The target is a bacterial maleate isomerase.

Target sequence: MVDYYGYRKKFAVLVPSTNTAVETEYHKMCPEGVVLATRACVIPPMSVTDEDSFVALVKAIGNATEQGLRDALTVLPDHVIFGYSAETFWDGKDRSDREFERYNSIAQAEGGCNITFGAQAIMDALKCYPGVKRIGVITPYMPVGDGMVVKFLADIGYEVVRIEGHKSDSPVSIAYETSGDNRALVKKVDGDDIDLILQAGTNLHFVELAAQLEQELGKPVLAINAITFWHALRNNGIPDRIKGFGSLLAEN

Starting minibinder: SLFSDDDEDLERVRALFRELLEEVRANPPELARRRAEHPRQAEADSERFGGGPFRAAAQLFLAIIF

This is the structural model for those sequences.
Amino acid sequence: MVDYYGYRKKFAVLVPSTNTAVETEYHKMCPEGVVLATRACVIPPMSVTDEDSFVALVKAIGNATEQGLRDALTVLPDHVIFGYSAETFWDGKDRSDREFERYNSIAQAEGGCNITFGAQAIMDALKCYPGVKRIGVITPYMPVGDGMVVKFLADIGYEVVRIEGHKSDSPVSIAYETSGDNRALVKKVDGDDIDLILQAGTNLHFVELAAQLEQELGKPVLAINAITFWHALRNNGIPDRIKGFGSLLAEN
Amino acid sequence: SLFSDDDEDLERVRALFRELLEEVRANPPELARRRAEHPRQAEADSERFGGGPFRAAAQLFLAIIF
Repeated sequence: MVDYYGYRKKFAVLVPSTNTAVETEYHKMCPEGVVLATRACVIPPMSVTDEDSFVALVKAIGNATEQGLRDALTVLPDHVIFGYSAETFWDGKDRSDREFERYNSIAQAEGGCNITFGAQAIMDALKCYPGVKRIGVITPYMPVGDGMVVKFLADIGYEVVRIEGHKSDSPVSIAYETSGDNRALVKKVDGDDIDLILQAGTNLHFVELAAQLEQELGKPVLAINAITFWHALRNNGIPDRIKGFGSLLAEN
Repeated sequence: SLFSDDDEDLERVRALFRELLEEVRANPPELARRRAEHPRQAEADSERFGGGPFRAAAQLFLAIIF
């Protein structure tokens, strides 16, 4: 017996409770017979007044994420997609790989399935574009967050020539950026020295704009939510070529 | 790992927090302008995490990880 809407596959999607873009964009990209079960990870309110209370907040987020994964497994999914950003590439490739392995082991042991993290999905997606070396990046972040993206991409062999962030001061307000705001940042990072444009930040709307920009710029433009959804589809035997969200889903 | 209990990882988290605090202190006009543009979000964040530069650093952290 199979899920009525998920007669091909069922994906659980774990998102922070402050995120609206992942769920919205995934439903736009979702092929027939794949069902999405979105699960929100909520953190209790915590005051941050020193380093110790910041560490406590980080641990609370980690505990909530592990519980969120276990909650997501209750729908008996074929795969779990993490709609998170920084934990996927914080402090370089080696730490990202260890974090991926830790959560993937939980999903395997307790749910019999695998997971998607943005970092491993980015690595796989970039391999679809041989000869790409020099990348322009847009983010919703301040410079510290931008630096994490640069470090991760350097660790996996890519040069970030230019990076521009929206400098959002909160996780919720990232979703307030417009297509015009995103186009302005793309214009700043693009140039003849850019082989590919990458958009980071899962709460930053971009999948439809990415497709438009590929046509306008004549080079690949990859939205993080297209990358993670692509990774989940291809690692679960769904070969569908999906148009309207960029060349990764349409041609790979 | 960001969420690890290992001492090396915890020290990297503390270092991240110090970087975020420096970023908040170096860019107060930018952050103040963003709050004026999103006053409902600024009020909700204050209720959840308190006020001041430590709250602002925590919010920058949350803007990164989700």

All structures and binding effects described here were computed; none was measured.

In trial 1, predicted affinity after A58I+L62F stood about level with that of the starting design. In the binder's third helix, Ile58 kept alanine's contact with target Val48 and added Phe54 and Leu57, while Phe62 stayed on target Pro171 and also reached Leu57. The extra hydrophobic contact brought no clear benefit, and neither edit was kept.

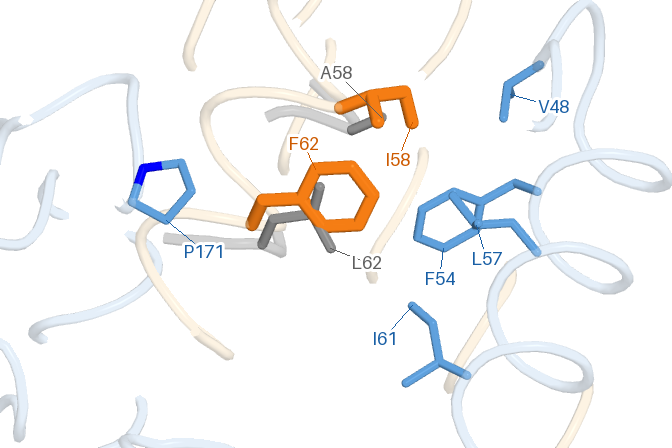
A58I+L62F near target Val48, Phe54, Leu57 and Pro171, with old side chains in gray, new ones in orange and target residues in blue. Here and below, any dashes link polar atoms that lie close in one sampled model; the text follows the consensus of the predictions, so the two can differ.

Trial 2 assessed F61I, and its modelled binding was weaker than that of the starting design. Binder Phe61, also in the third helix, had rested against target Phe54, Val58 and Ile61, whereas isoleucine reached only Phe54. The smaller, branched side chain probably could not span this hydrophobic patch, and phenylalanine stayed.

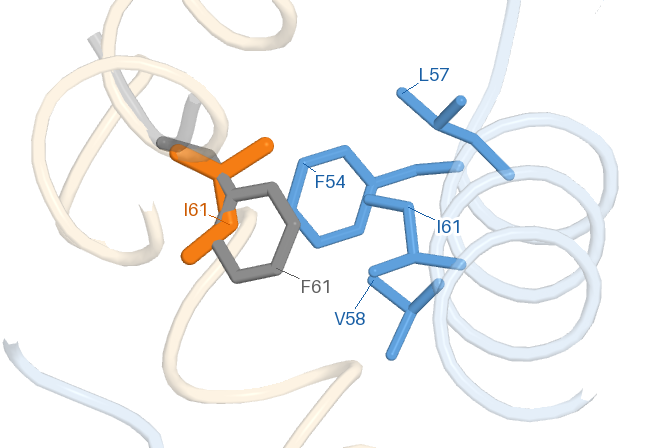
F61I with target Phe54, Leu57, Val58 and Ile61.

Trial 3, R34W+R35I+F66H, gave a predicted loss in affinity. Arg34, in the binder's first helix, had lain against target Asp169 and formed a salt bridge with Glu177, and Arg35 had grazed Asp169. Neither hydrophobic replacement held a steady contact. At the C-terminus, His66 kept target Pro16 and added Ile43 and Tyr84, but lost a backbone hydrogen bond to Ser85. Removing positive charge beside acidic residues may have hurt, though no edit was isolated. All were dropped.

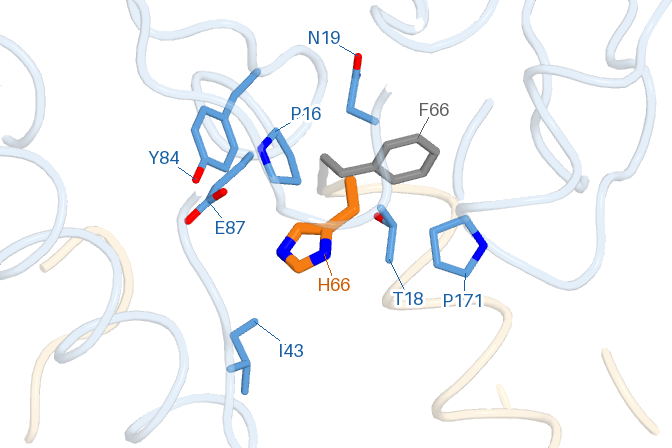
F66H with target Pro16, Ile43, Tyr84 and neighboring residues.

In trial 4, the computed effect of Q41R+F54H+A58V on binding was positive. Binder His54 kept phenylalanine's contacts with target Val48 and Thr49 and added a hydrogen bond to the Thr49 backbone. Val58 extended from target Val48 to Leu57. Arg41, in the second helix, gave up glutamine's contacts with target Ser170 and Val172 and only brushed Tyr176. A ring able to hydrogen-bond plausibly suited the exposed backbone of the target loop, but the credit could not be divided. All three edits were carried forward as the best design so far.

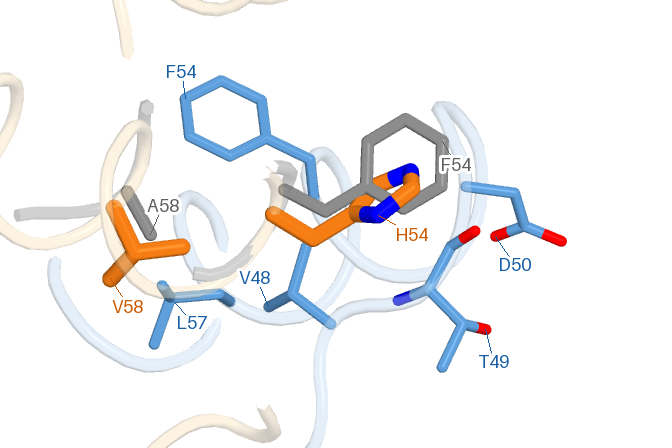
F54H+A58V beside target Val48, Thr49, Asp50, Phe54 and Leu57.

In trial 5, predicted affinity after D5L+L62G+A63G fell far below that of the best design so far. Leu5, in the binder's N-terminal loop, could not form aspartate's salt bridge with target Lys59. Leu62 and Ala63 had sat on target Pro171 and Ser170 respectively, and the glycines made only faint contact there. Adjacent glycines may also have loosened the third helix. The edits were discarded.

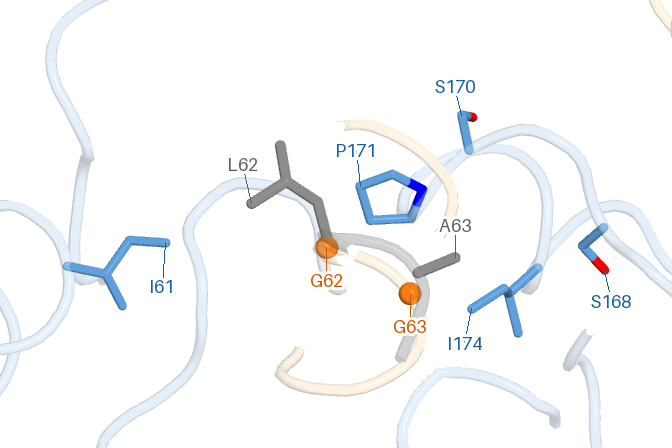
L62G+A63G near target Ser168, Ser170, Pro171 and Ile174.

Trial 6 tested E23V+Q59T+F66T, which was predicted to bind more weakly than the best design so far. Binder Glu23 had touched target Met142 and Val144 and hydrogen-bonded to the Val144 backbone, while valine hardly reached Met142. Thr59 kept glutamine's contact with target Ser170. Phe66 had by now settled among target Pro16, Ile43 and Tyr84, and threonine retained only Pro16. Losing the ring from this hydrophobic site was a plausible cause, and none of the edits was kept.

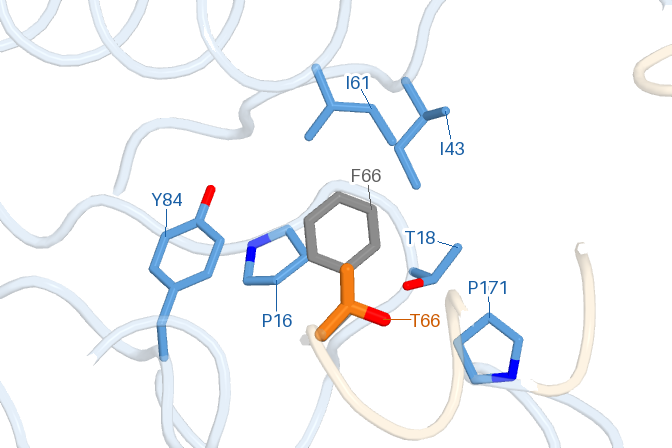
F66T with target Pro16, Ile43, Tyr84 and surrounding residues.

Trial 7, D45L+F49Y+I65F, produced a large loss in predicted affinity. In the binder's second helix, Leu45 lost aspartate's faint contact with target Ser170. Tyr49 preserved a backbone hydrogen bond with target Val48 but lost phenylalanine's packing against Pro45, Met46 and Leu57. Near the C-terminus, Phe65 lay against target Ala86, Glu87 and Trp90, giving up isoleucine's contact with Ile61 and its backbone hydrogen bond with Ser85. Both sites may have had little room for a larger side chain. The set was dropped.

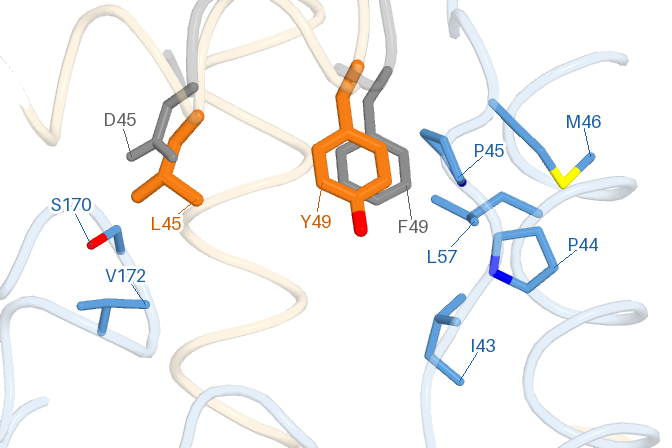
D45L+F49Y near target Pro45, Met46, Leu57 and Ser170.

In trial 8, G51S+R55G had a positive effect on modelled binding. Binder position 51, in the loop before the third helix, had no steady target contact before or after. Arg55, within that helix, had none either, and Gly55 merely grazed target Val48. Elsewhere, the backbone of binder Ser1 gained a hydrogen bond to target Tyr103, and binder Asp5 lost its salt bridge with Lys59. The contacts did not explain the gain, which may have come from the binder's own conformation. Both edits joined the best design so far.

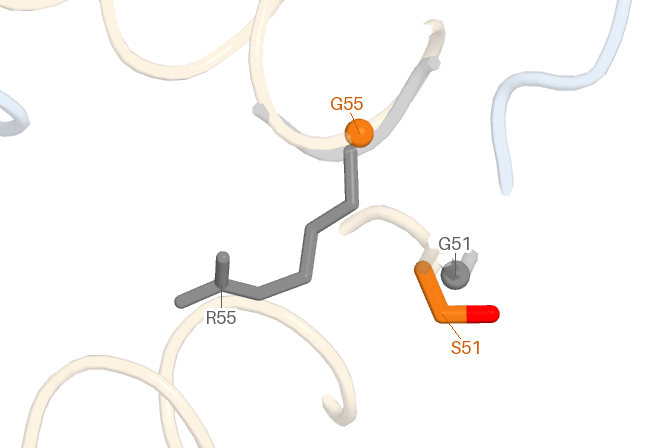
G51S+R55G, with no target residue close enough to be drawn.

In trial 9, computed affinity after L16F+F49A stood below that of the best design so far. Phe16, in the binder's first helix, kept leucine's contacts with target Trp90 and Met148 and added Val144. Ala49 lost phenylalanine's packing against target Ile43, Met46 and Leu57, along with the backbone hydrogen bond to Val48. Together with the tyrosine variant, this suggested a close fit for phenylalanine at 49, although neither substitution was made alone. The edits were not kept.

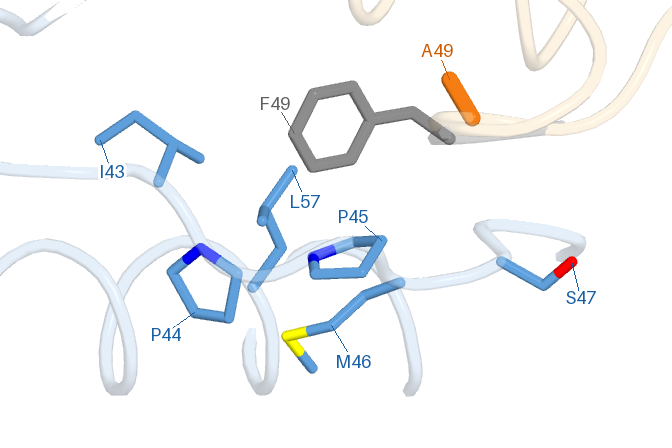
F49A with target Ile43, Met46, Ser47 and Leu57.

Trial 10 assessed R34F+R35Y+F61L, whose predicted binding was far weaker than that of the best design so far. Binder Arg34 had hydrogen-bonded to the backbone of target His166 and Lys167, touched Asp169 and paired with Glu177. Phenylalanine traded all this for contact with Tyr176, and Tyr35 lost arginine's light touch on Asp169. Binder Leu61 kept target Phe54 but not Val58. Stripping these arginines and shrinking Phe61 had each accompanied a loss before, so both probably contributed. All three edits were discarded.

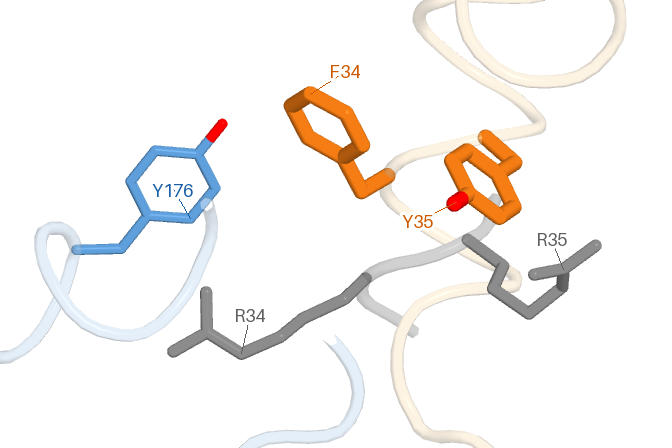
R34F+R35Y near target Tyr176, with the old binder laid onto the new pose.

Trial 11, L10E, showed essentially no change in predicted affinity. Leu10, in the binder's first helix, had leaned on target Lys59, and glutamate formed a salt bridge with that lysine and touched Val55. An exposed ion pair often barely repays the cost of shedding water, which could explain the tie. Leucine was retained.

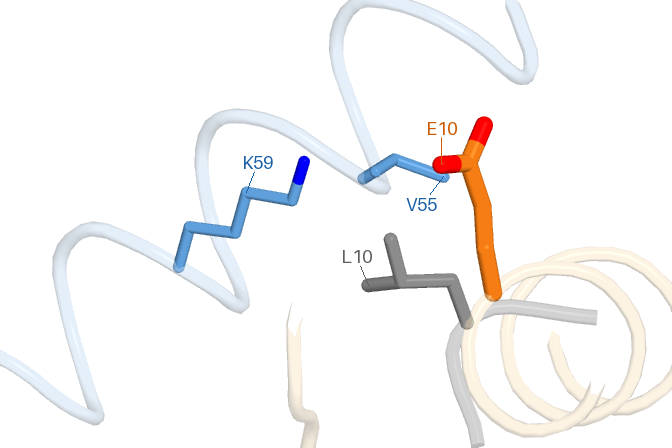
L10E with target Val55 and Lys59.

In trial 12, the modelled effect of F3M+R12Y+L60Y on binding was negative. Binder Phe3 had covered target Val58 and Trp90, while methionine shifted to Lys59 and Gly62. Tyr12 stayed against target Trp90 and Asp91 but could not replace arginine's salt bridge with Asp91. Tyr60, like leucine, touched target Met142 and Asp169. The lost aromatic packing and the lost charge pair were the likelier causes, and the edits were dropped.

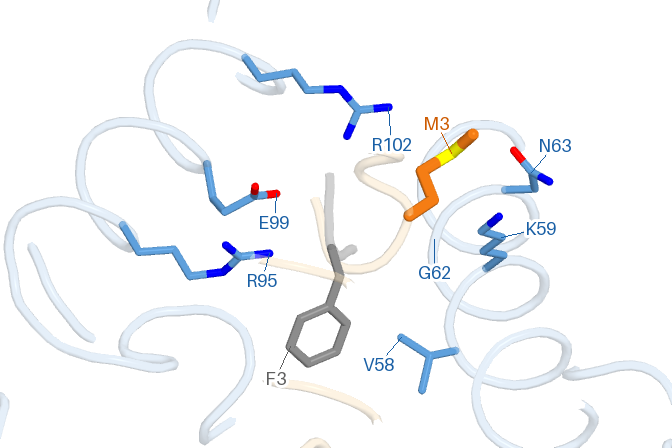
F3M near target Val58, Lys59 and Gly62.

In trial 13, affinity after A63K+I65V was predicted to lie far below that of the best design so far. Binder Lys63 spread beyond alanine's contacts with target Ser170 and Pro171 to Ser168, Asp169 and Ile174, and hydrogen-bonded to the Ser168 backbone. Val65 kept the backbone hydrogen bond with target Ser85 but no longer reached Ile61. Despite its added contacts, lysine may have crowded the target loop, while valine probably left a gap. Neither edit was kept.

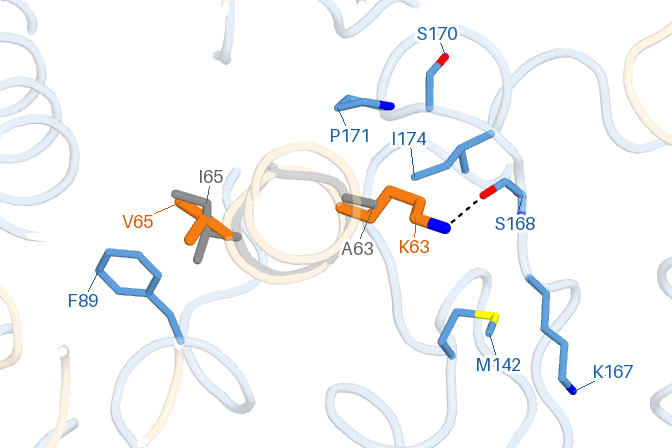
A63K+I65V with target Ser168, Ser170, Pro171, Ile174 and nearby residues.

Trial 14 tested E23L, and its computed binding was about on par with that of the best design so far. Binder Leu23 stayed on target Met142 but lost glutamate's packing and hydrogen bond at Val144, a target residue that binder Leu16 and Glu19 now touched. That hydrogen bond therefore seemed dispensable, and its removal was unlikely to be the whole story in trial 6. Glutamate stayed.

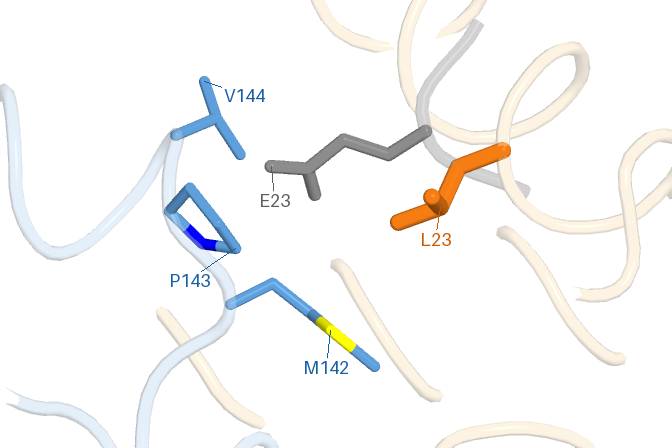
E23L with target Met142, Pro143 and Val144.

Trial 15, P28A, gave a predicted gain in affinity. Neither residue at this position in the binder's first helix made steady contact with the target, and contacts elsewhere were only lost, including that of binder Glu30 with target Lys167. The interface thus offered no explanation. Proline lacks the backbone NH needed for helical hydrogen bonding, so alanine may have steadied the helix. The edit was carried into the best design so far.

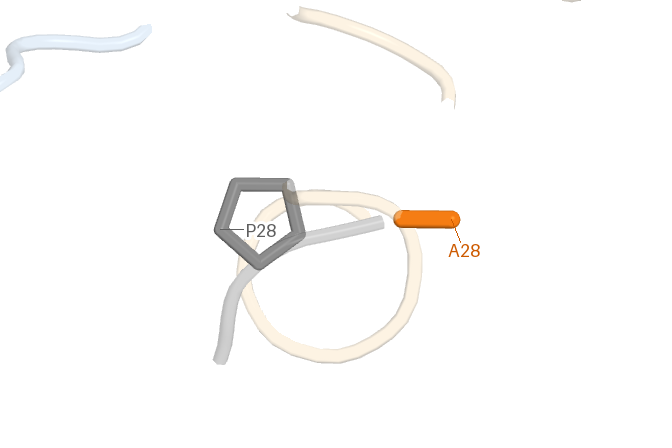
P28A, with the old binder laid onto the new pose and no target residue close enough to be drawn.

In trial 16, the predicted effect of A63G on binding was roughly neutral. Binder Ala63 had rested on target Ser170 and Pro171, whereas glycine only skimmed Tyr141, Pro171 and Ile174. The methyl group apparently contributed little, so the large loss in trial 5 more likely involved L62G, D5L or the pairing of glycines. Alanine was retained.

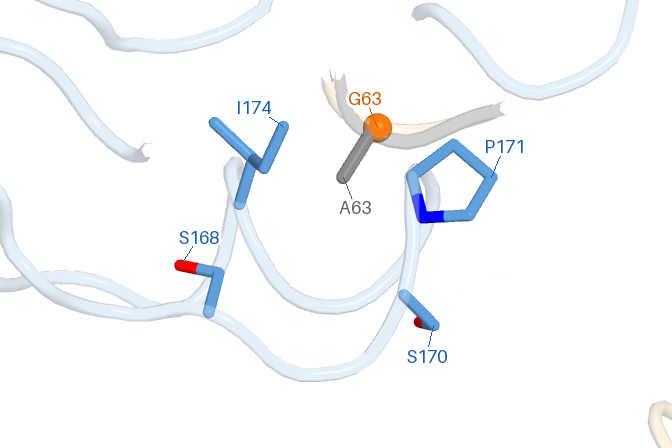
A63G with target Ser168, Ser170, Pro171 and Ile174.

In trial 17, modelled affinity after Q59W+I65S stood below that of the best design so far. Binder Trp59 kept glutamine's contact with target Ser170 and added Pro171. Ser65 held the backbone hydrogen bond with target Ser85 but lost isoleucine's packing against Ile61 and Ala86, and binder Phe66 lost a backbone hydrogen bond to target Thr202. As with phenylalanine and valine at 65, contact with Ile61 vanished, suggesting that isoleucine fitted this spot best, though other edits were present each time. The pair was dropped.

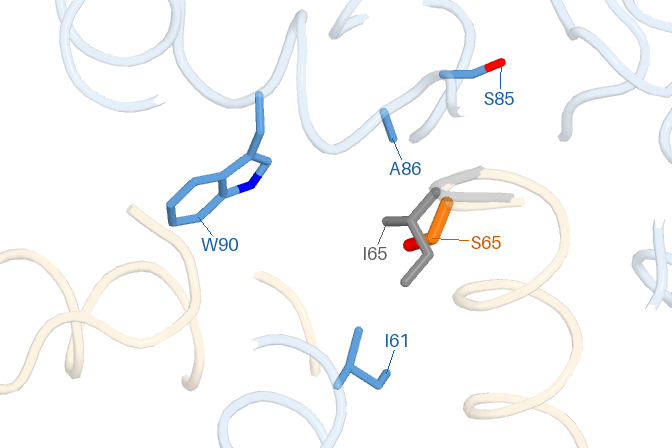
I65S with target Ile61, Ser85, Ala86 and Trp90.

The best design overall came from trial 15 and carried P28A+Q41R+G51S+F54H+R55G+A58V. It was predicted to bind far better than the start, with a confidently modelled interface.

Final sequence: SLFSDDDEDLERVRALFRELLEEVRANAPELARRRAEHPRRAEADSERFGSGPHGAAVQLFLAIIF

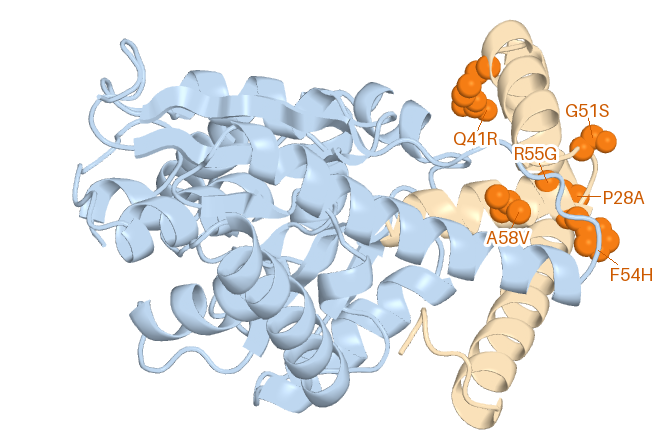
The whole final complex, with the target in pale blue, the binder in pale orange and the side chains that differ from the start as orange spheres.

For this target, the predictions favored a hydrophobic core of closely fitted side chains. Binder Phe61 lay on target Phe54, Val58 and Ile61, and shrinking it was the only edit predicted to weaken binding on its own. Combined edits also pointed to phenylalanine at binder position 49 against target Ile43 and Leu57, isoleucine at 65 against Ile61 and Ala86, and phenylalanine at 66 among Pro16, Ile43 and Tyr84. They suggested keeping an aromatic ring at 3 near target Val58, a sizeable hydrophobic residue at 62 on Pro171 and a small one at 63.

Around that core, the predictions favored binder arginines near acidic target residues: 12 by Asp91, 34 by Asp169 and, in the final model, 41 by Asp169 as well. The binder's His54, hydrogen-bonded to the target Thr49 backbone, and Val58, on target Val48 and Leu57, arrived with Arg41 as a favorable set. Alanine at 28 and the Ser51 and Gly55 pair were favored with almost no target contact, while positions 10 and 23 accepted either leucine or glutamate. The predictions argued against aromatic replacements for Arg12 or Arg34, resizing Phe49, Ile65 or Phe66, adjacent glycines in the third helix, and assuming that more contacts meant tighter binding.